# Tuning a minibinder against an archaeal exosome protein

The starting design was a 73-residue helical minibinder, set with one helix and a loop against an exosome protein from a Thermoprotei archaeon. All structures here were predicted, and every effect on binding is a computed judgment of the modelled interface, not a measurement.

Target sequence, possibly one domain of the protein: MKRDAPIIVETFSHATEDIDKVKKAILALFPEEYHEKIKIEEEYVTGHWNNPIVILRVKIIGSLKDIFLKRFSHLLSNGDKDYLKRTLHLRLDNAKNLYLRIDKQAAYKGLIFLDERKDDVIKIKIPLVEKWSDKKRILEKLEKMGIVS

Starting binder: GELSQEEFEAELSSLLARGTAASFDYALSLVKANPSADKKKVKKILKKYKGKWKDSLFNNGNAQKFIDKILKQ

In silico complex, binder last:
């Protein structure tokens, strides 16, 4: 029940960008054999200067969550895992969701680099479903998932 | 929306300096939103940053097409 909360992967595709390449950057976060199973939702919005933007979103549920997390933890460098551990307090909300941002161009190349920019990134929301857990239990869970070290 | 010519030029330069296809979408939309801006200065700023969006793997050519149209006037 608690593990049914989706992992959310989201990024923008601008009118100056090839949307199919942006979709490929999202798909690269998953093993190739799963790509046809990934449903990328499209939401059409306007930006601050009335510029058209497509929000691309994947809701990762069920067994696909472990598949995504295994690949993510494998590709994330030890340096970035340490950085996440040291900055964890900045990335958790009160509902124990973990918020990450990664380099959008690196993702297209099959690489995962943490990126602190507020835009032009892929945003990842990971629900930890540990509302009552203290920081030590959350850290232990993240270490077991391979996201911090 | 900055309304003064000085604020418009600073924002346009800032967006273009980022050098991504996404930041150029915001920059070109800013130009469209400020049609009364000094066209000679818009052209000078655009020429200064011409080519920088090509470093984005996601570039689809639309930024280049719009910039070329402005520069030809």
């Amino acid at each position: 029940m608690k593990r049914d909360a989706p992992i959310i992967v989201e990024t923008f595709s601008h009118a100056t960008e090839d949307i199919d390449k942006v979709k490929k950057a999202i798909l690269a976060l998953f093993p190739e054999e799963y790509h046809e199973k990934i449903k990328i939702e499209e939401e059409y919005v306007t930006g601050h200067w009335n510029n058209p933007i497509v929000i691309l979103r994947v809701k990762i549920i069920g067994s696909l969550k472990d598949i995504f997390l295994k690949r993510f933890s494998h590709l994330l460098s030890n340096g970035d895992k340490d950085y996440l551990k040291r900055t964890l307090h900045l990335r958790l909300d009160n509902a124990k969701n973990l918020y990450l941002r990664i380099d959008k161009q690196a993702a297209y190349k099959g690489l995962i680099f943490l990126d602190e920019r507020k835009d032009d990134v892929i945003k990842i929301k990971i629900p930890l479903v540990e509302k009552w857990s203290d920081k030590k239990r959350i850290l232990e869970k993240l270490e077991k998932m391979g996201i911090v070290s | 929306g900055e309304l003064s010519q000085e604020e418009f030029e600073a924002e346009l330069s800032s967006l273009l300096a980022r050098g991504t296809a996404a930041s150029f979408d915001y920059a070109l939309s800013l130009v469209k939103a400020n049609p009364s801006a000094d066209k000679k200065k818009v052209k000078k700023i655009l020429k200064k940053y011409k080519g920088k969006w090509k470093d984005s793997l996601f570039n689809n050519g639309n930024a280049q097409k719009f910039i070329d149209k402005i520069l030809k006037q």

The binder's second helix lay across target H14, T16, W49 and N51, while R18 on its first helix formed a salt bridge with target D119. In the binder's loop, F58 nestled among target E17, K21, V22, A25, K104, Q105 and Y108. Nearby, binder N60 hydrogen-bonded to the backbone of target A15, T16 and E17.

## The second helix and the binding loop

The first design combined Y26L, D55E and F58V, and gave a large predicted loss against the start, with no reliable docking. Binder Y26 had rested on target H14, N51 and I53, whereas D55 only grazed target Q105. Valine would fill much less of the F58 pocket, a plausible cause, although the replacements were not separated.

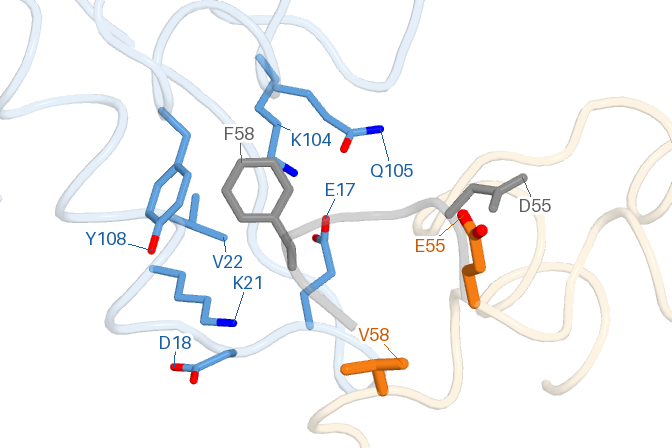
F58V and D55E overlaid on the earlier pose near target K21, V22, Q105 and Y108, with old side chains gray, new ones orange and target residues blue. In every panel, a dashed line is a polar contact in that particular model; some don't hold up in repeat predictions, and the text doesn't count them.

Y26H alone was predicted to weaken binding. Histidine hydrogen-bonded to and leaned on target W49, but gave up the tyrosine's contacts with H14, N51 and I53. Binder A21 and D25 also stopped packing on target T16, so the helix may have sat less snugly.

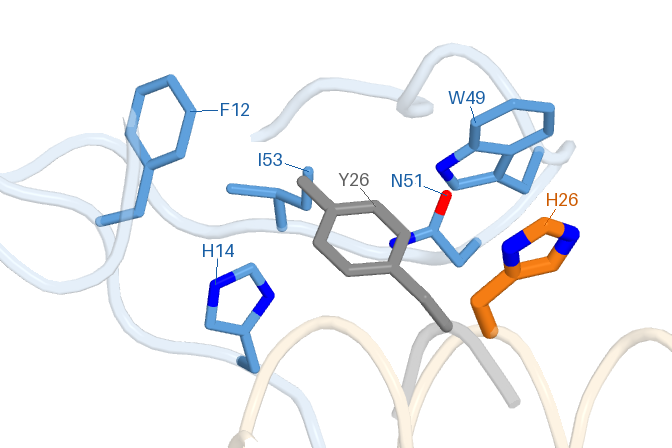
Y26H with target H14, W49, N51 and I53.

With T20E, just ahead of the second helix, the modelled interface deteriorated. Threonine had only brushed target D120. Glutamate reached target K118 and hydrogen-bonded to the D119 backbone, but brought its negative charge close to that aspartate. Repulsion probably contributed, and binder A21 and D25 again lost their packing on target T16. The start remained the running best.

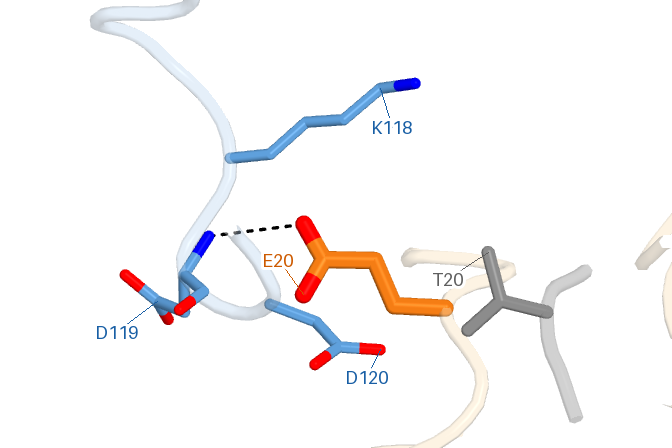
T20E beside target K118, D119 and D120.

Pairing S29F with N60T also brought a predicted loss. Serine had touched target W49 and N51, while the bulkier phenylalanine lay against A15, N51 and P52. Threonine kept no lasting contact where binder N60 had bonded to the target backbone. Those missing bonds were a likely cost, though either replacement could have mattered.

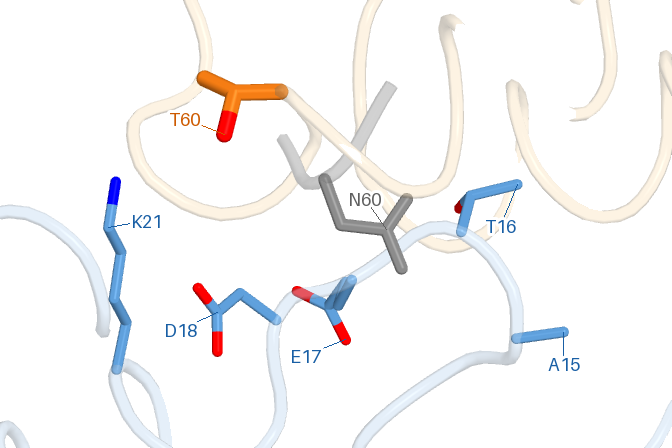
N60T alongside target A15, T16, E17 and D18.

L57P, in the binding loop, gave a predicted gain and became the running best. Proline retained the backbone hydrogen bond to target K21 and the packing on Q105 and Y108, giving up only K109. Binder T20 also settled against target D120. Since proline restricts the backbone, it may have steadied the loop beside F58.

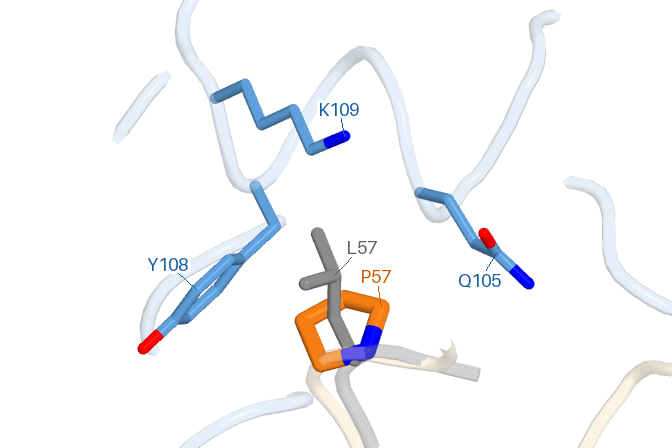
L57P next to target Q105, Y108 and K109.

Adding D25E, S56G and N60E to that design was predicted to weaken binding sharply, and left the binder's placement uncertain. Binder D25 had hydrogen-bonded to target H14 and N51, while S56 hardly met the target. Glycine could have loosened the loop, and glutamate at 60 would bring a negative charge toward target E17 and D18.

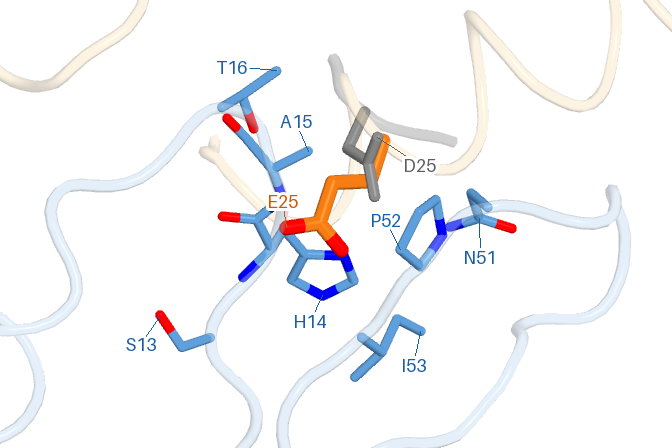
D25E superimposed on the earlier pose, near target H14, T16 and N51.

N60R by itself caused a large predicted loss, again without a dependable pose. A positive charge might seem suited to target E17 and D18, but the asparagine had been bonding to backbone atoms. Its short amide can both donate and accept hydrogen bonds, a close fit that the long arginine probably could not reproduce.

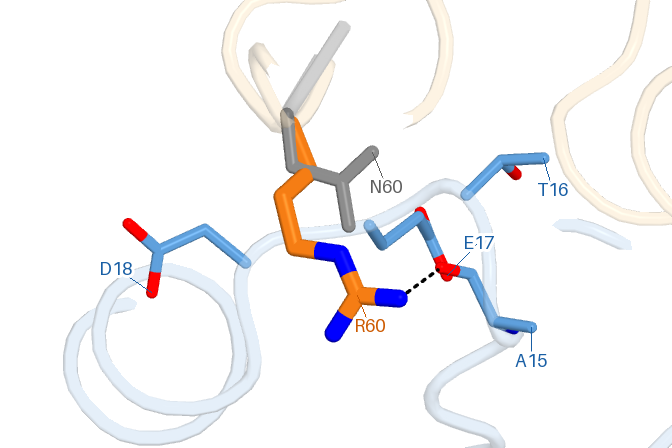
N60R with target A15, T16, E17 and D18.

## Around target W49 and T16

L30D left the modelled interface about as good as before and was not kept. Leucine had packed on target W49, whereas aspartate found no stable partner. Elsewhere, binder A21 traded its hold on target T16 for H14, and binder F24 picked up T16. The leucine contact appeared dispensable.

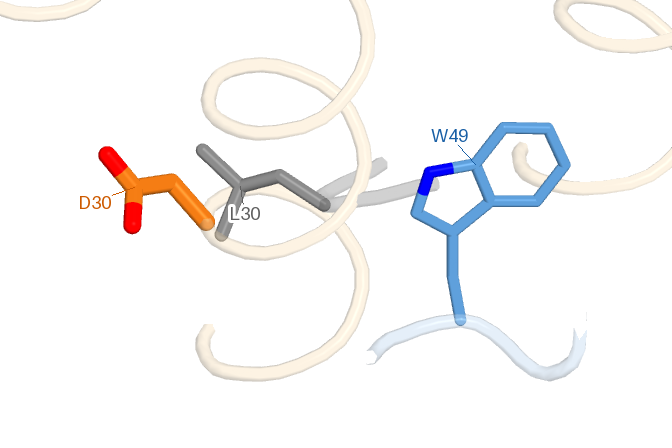
L30D beside target W49.

The modelled interface deteriorated badly with L3N, Y26D and F58L, which yielded no trustworthy pose. In the running best, binder L3 touched target W49, Y26 spanned H14, N51, I53 and D119, and F58 filled its pocket. Losing both aromatic rings probably removed much of the packing, but their shares of the loss were unresolved.

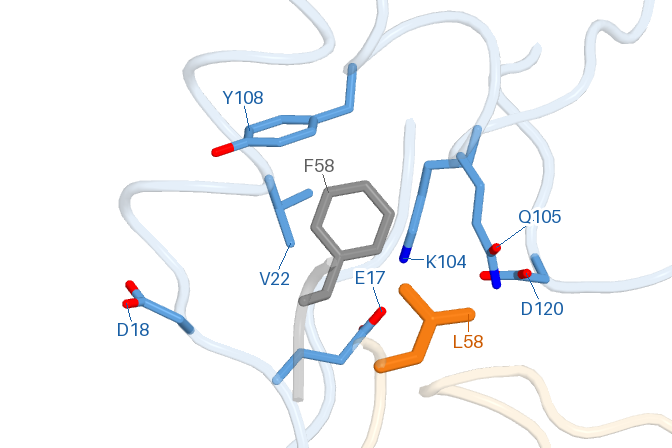
F58L overlaid on the earlier pose among target V22, K104, Q105 and Y108.

A21L with S29A, both on the second helix, was predicted to strengthen binding, and the pair joined L57P in the running best. Leucine kept the backbone hydrogen bond to target T16 and the packing on T16 and E17. Alanine, like serine, touched target W49 and N51. Binder A22 gained target D119, while D25 lost T16. Such similar contacts explained little, though leucine offers more nonpolar surface and alanine favors a helix more than serine does.

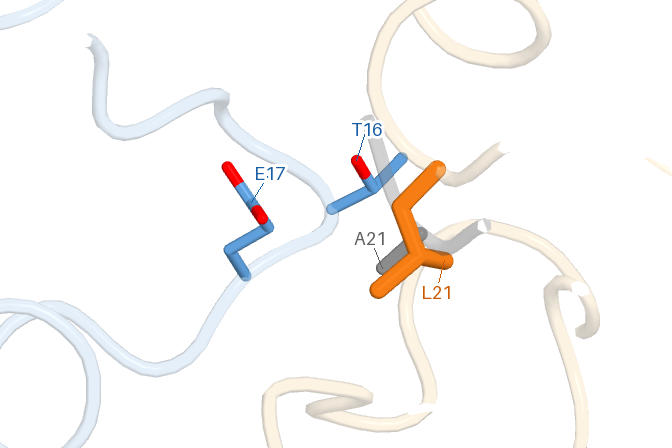
A21L against target T16 and E17.

## The loop pocket and the flanking helices

F58M plus N62D produced a large predicted loss, with no convincing bound arrangement. Methionine is hydrophobic but lacks the flat, rigid ring that had occupied the pocket. Binder N62, on the fourth helix, had hydrogen-bonded to the backbone of target A15, and aspartate could not act as a donor there. Either change might have been responsible.

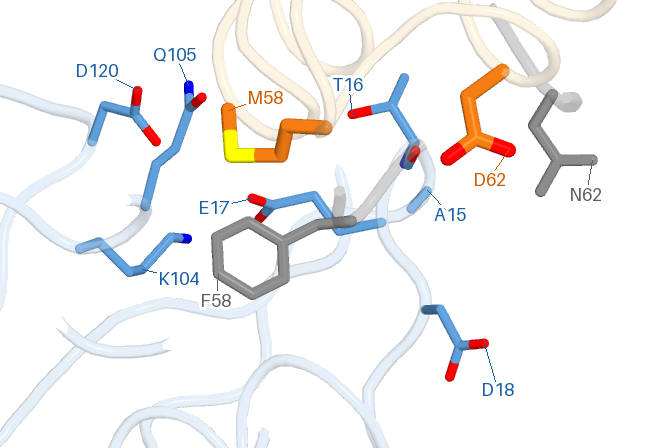
F58M and N62D placed on the earlier pose, near target A15, E17, K104 and Q105.

R18Y and P57N together were predicted to weaken binding greatly, and the complex could not be modelled with confidence. Tyrosine could not preserve the arginine's salt bridge to target D119. Asparagine replaced the proline ring that had rested on target Q105 and Y108, perhaps making the loop more mobile.

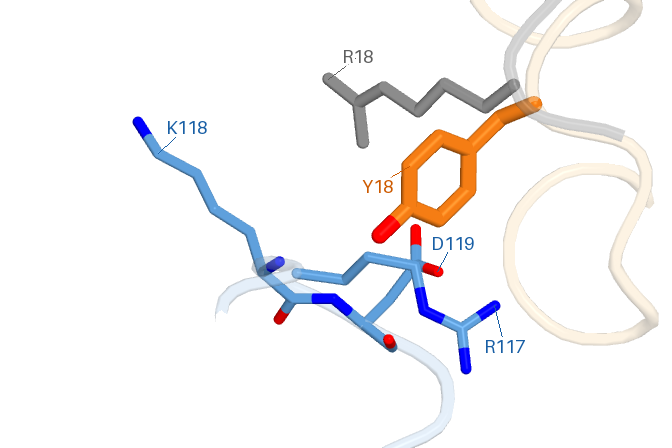
R18Y superimposed on the earlier pose beside target R117, K118 and D119.

A steep predicted loss followed L30I, A33K and N60P, with no well-defined pose. Binder L30 and A33 had both touched target W49. Proline at 60 has neither a side-chain amide nor a backbone NH, so it could not have maintained the asparagine's bonding to target A15 through E17. That made it the leading suspect, although it was not tested alone.

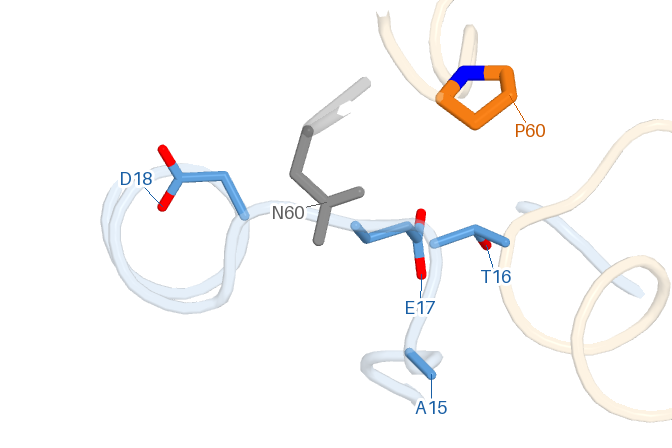
N60P overlaid on the earlier pose with target A15, T16, E17 and D18.

L3Q with Y26M made little predicted difference, so the running best stood. Glutamine let go of target W49, while methionine moved onto it, leaving the tyrosine's partners H14, G47, N51 and I53. Binder L15 also gained W49 as A33 lost it. Histidine at 26 had made a similar shift with a predicted loss, so the contacts alone did not explain the difference. Methionine's more hydrophobic character may have helped.

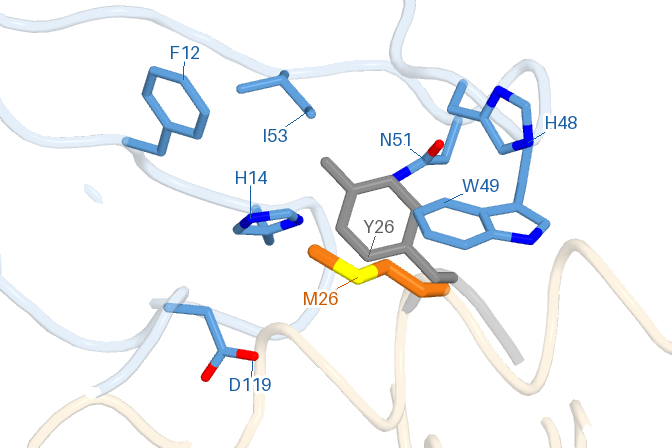
Y26M among target H14, W49, N51 and I53.

With E11Y, N59D and N60T, the modelled interface deteriorated severely. Tyrosine on the first helix reached target W49, where glutamate had made no regular contact, and position 59 still only skimmed target T16. Threonine touched target E17 and D18 but made none of the asparagine's hydrogen bonds, and binder N62 lost its bond to target A15. The new packing apparently could not offset this.

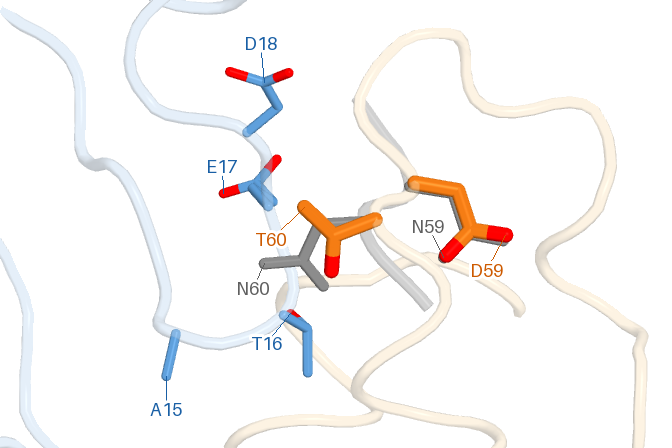
N60T and N59D near target A15, T16, E17 and D18.

## The helical face from target D119 to W49

E11L, L21M and A22L gave a heavy predicted loss and no credible docking. Binder E11 had been essentially free of the target, L21 had lain on target T16 and E17, and A22 on H14 and D119. Leucine's shape may have fitted poorly at 22, but without a pose the cause stayed open.

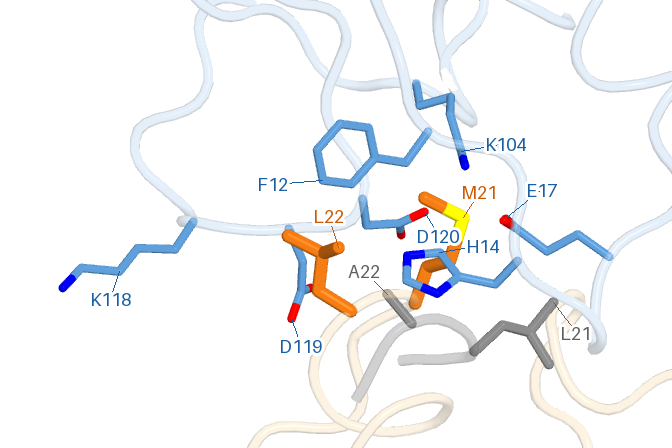
A22L and L21M set on the earlier pose near target H14, E17, D119 and D120.

The modelled interface improved with A22I, D25S and A33L, and all three entered the running best. Isoleucine kept target H14 and D119 and added D120. Serine gave up the aspartate's hydrogen bonds to target H14 and N51 and rested on T16 instead. Leucine extended the alanine's contact with target W49 to N50, and binder E11 also reached W49. Meanwhile, the binder lost its R18 salt bridge, along with T20's contact with target D120 and L21's with E17. Broader packing may have outweighed these losses, though no single replacement could be credited.

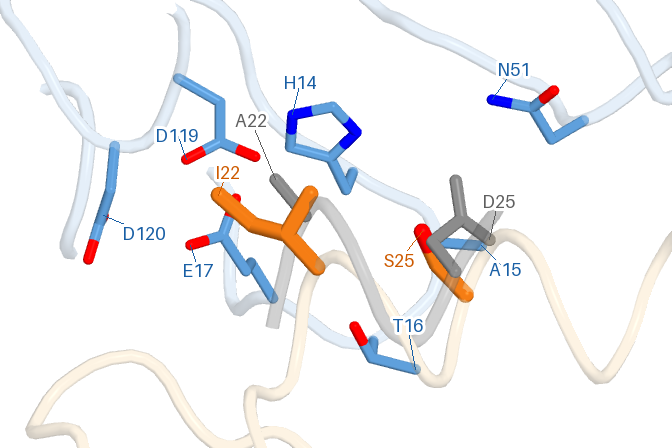
D25S and A22I with target H14, T16, N51, D119 and D120.

L33F, P57S and F58Y were predicted to weaken binding drastically, leaving the pose unresolved. Phenylalanine added bulk where leucine had met target W49 and N50, and serine removed the proline's constraint beside target Q105 and Y108. Tyrosine kept the ring at 58 but added a hydroxyl that the pocket might not accommodate. Any of these could have contributed.

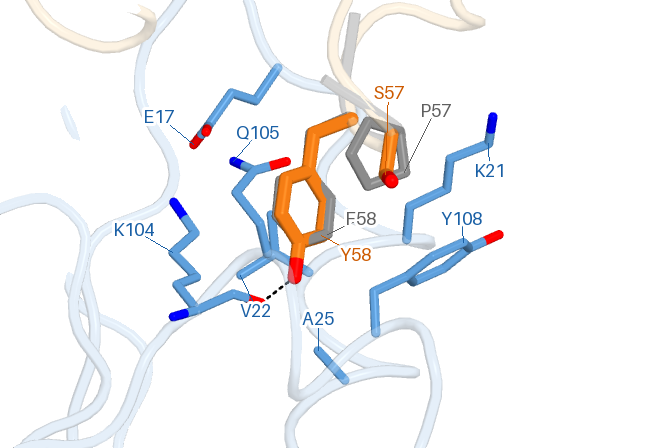
F58Y and P57S overlaid on the earlier pose near target K21, V22, Q105 and Y108.

For L15S with L30M, predicted binding was essentially unchanged, and neither was kept. Binder L15 had only grazed target W49, and serine made no persistent contact. Methionine packed on W49 as L30 had, while binder Y26 lost target H14. As with L30D, position 30 appeared tolerant.

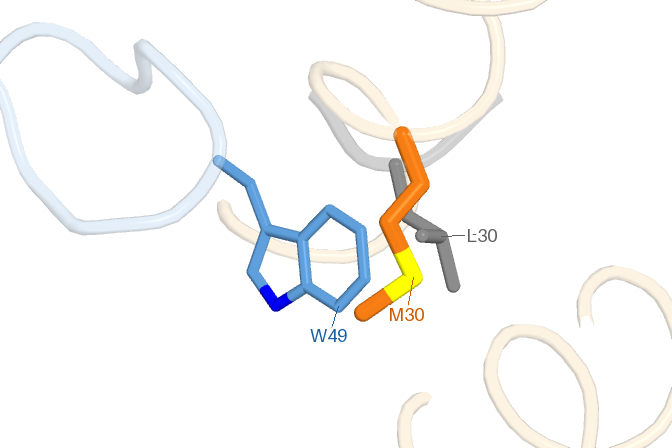
L30M against target W49.

## What this target wants from a binder

The best design overall carried A21L, A22I, D25S, S29A, A33L and L57P. Its interface was confidently modelled and represented a large predicted gain over the start.

Final binder: GELSQEEFEAELSSLLARGTLISFSYALALVKLNPSADKKKVKKILKKYKGKWKDSPFNNGNAQKFIDKILKQ

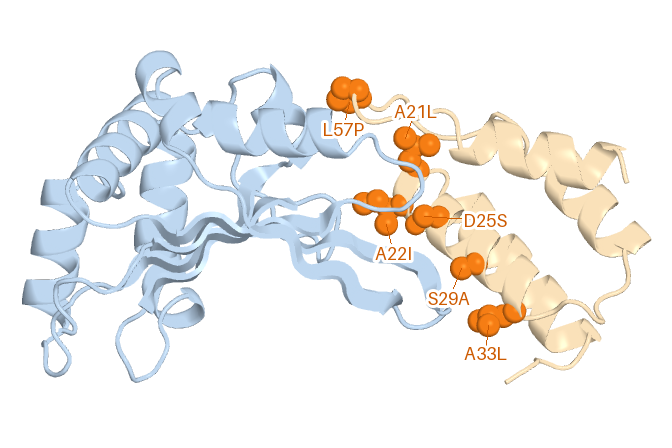
The final complex, with the target pale blue, the binder pale orange and side chains that differ from the start as orange spheres.

The predictions favored a loop carrying phenylalanine at binder position 58, in the pocket lined by target K21, V22, A25, K104, Q105 and Y108, with proline at 57 and asparagine at 60 to bond to the target backbone. Every design that replaced F58 or N60 showed a predicted loss, although only N60R was tested alone. Binder N62 supplied a further bond to the backbone of target A15.

Along the second helix, they favored mostly nonpolar packing: leucine at 21 on target T16, isoleucine at 22 by H14, D119 and D120, small residues at 25 and 29, and leucine at 33 on W49 and N50. These preferences emerged in combinations. Position 26 suited tyrosine and tolerated methionine, while positions 3, 15 and 30 were permissive, and the R18 salt bridge appeared expendable.

The predictions argued against histidine at 26, an acidic residue at 20 near target D119, and above all any sacrifice of the loop's aromatic packing or its hydrogen bonds to the target backbone.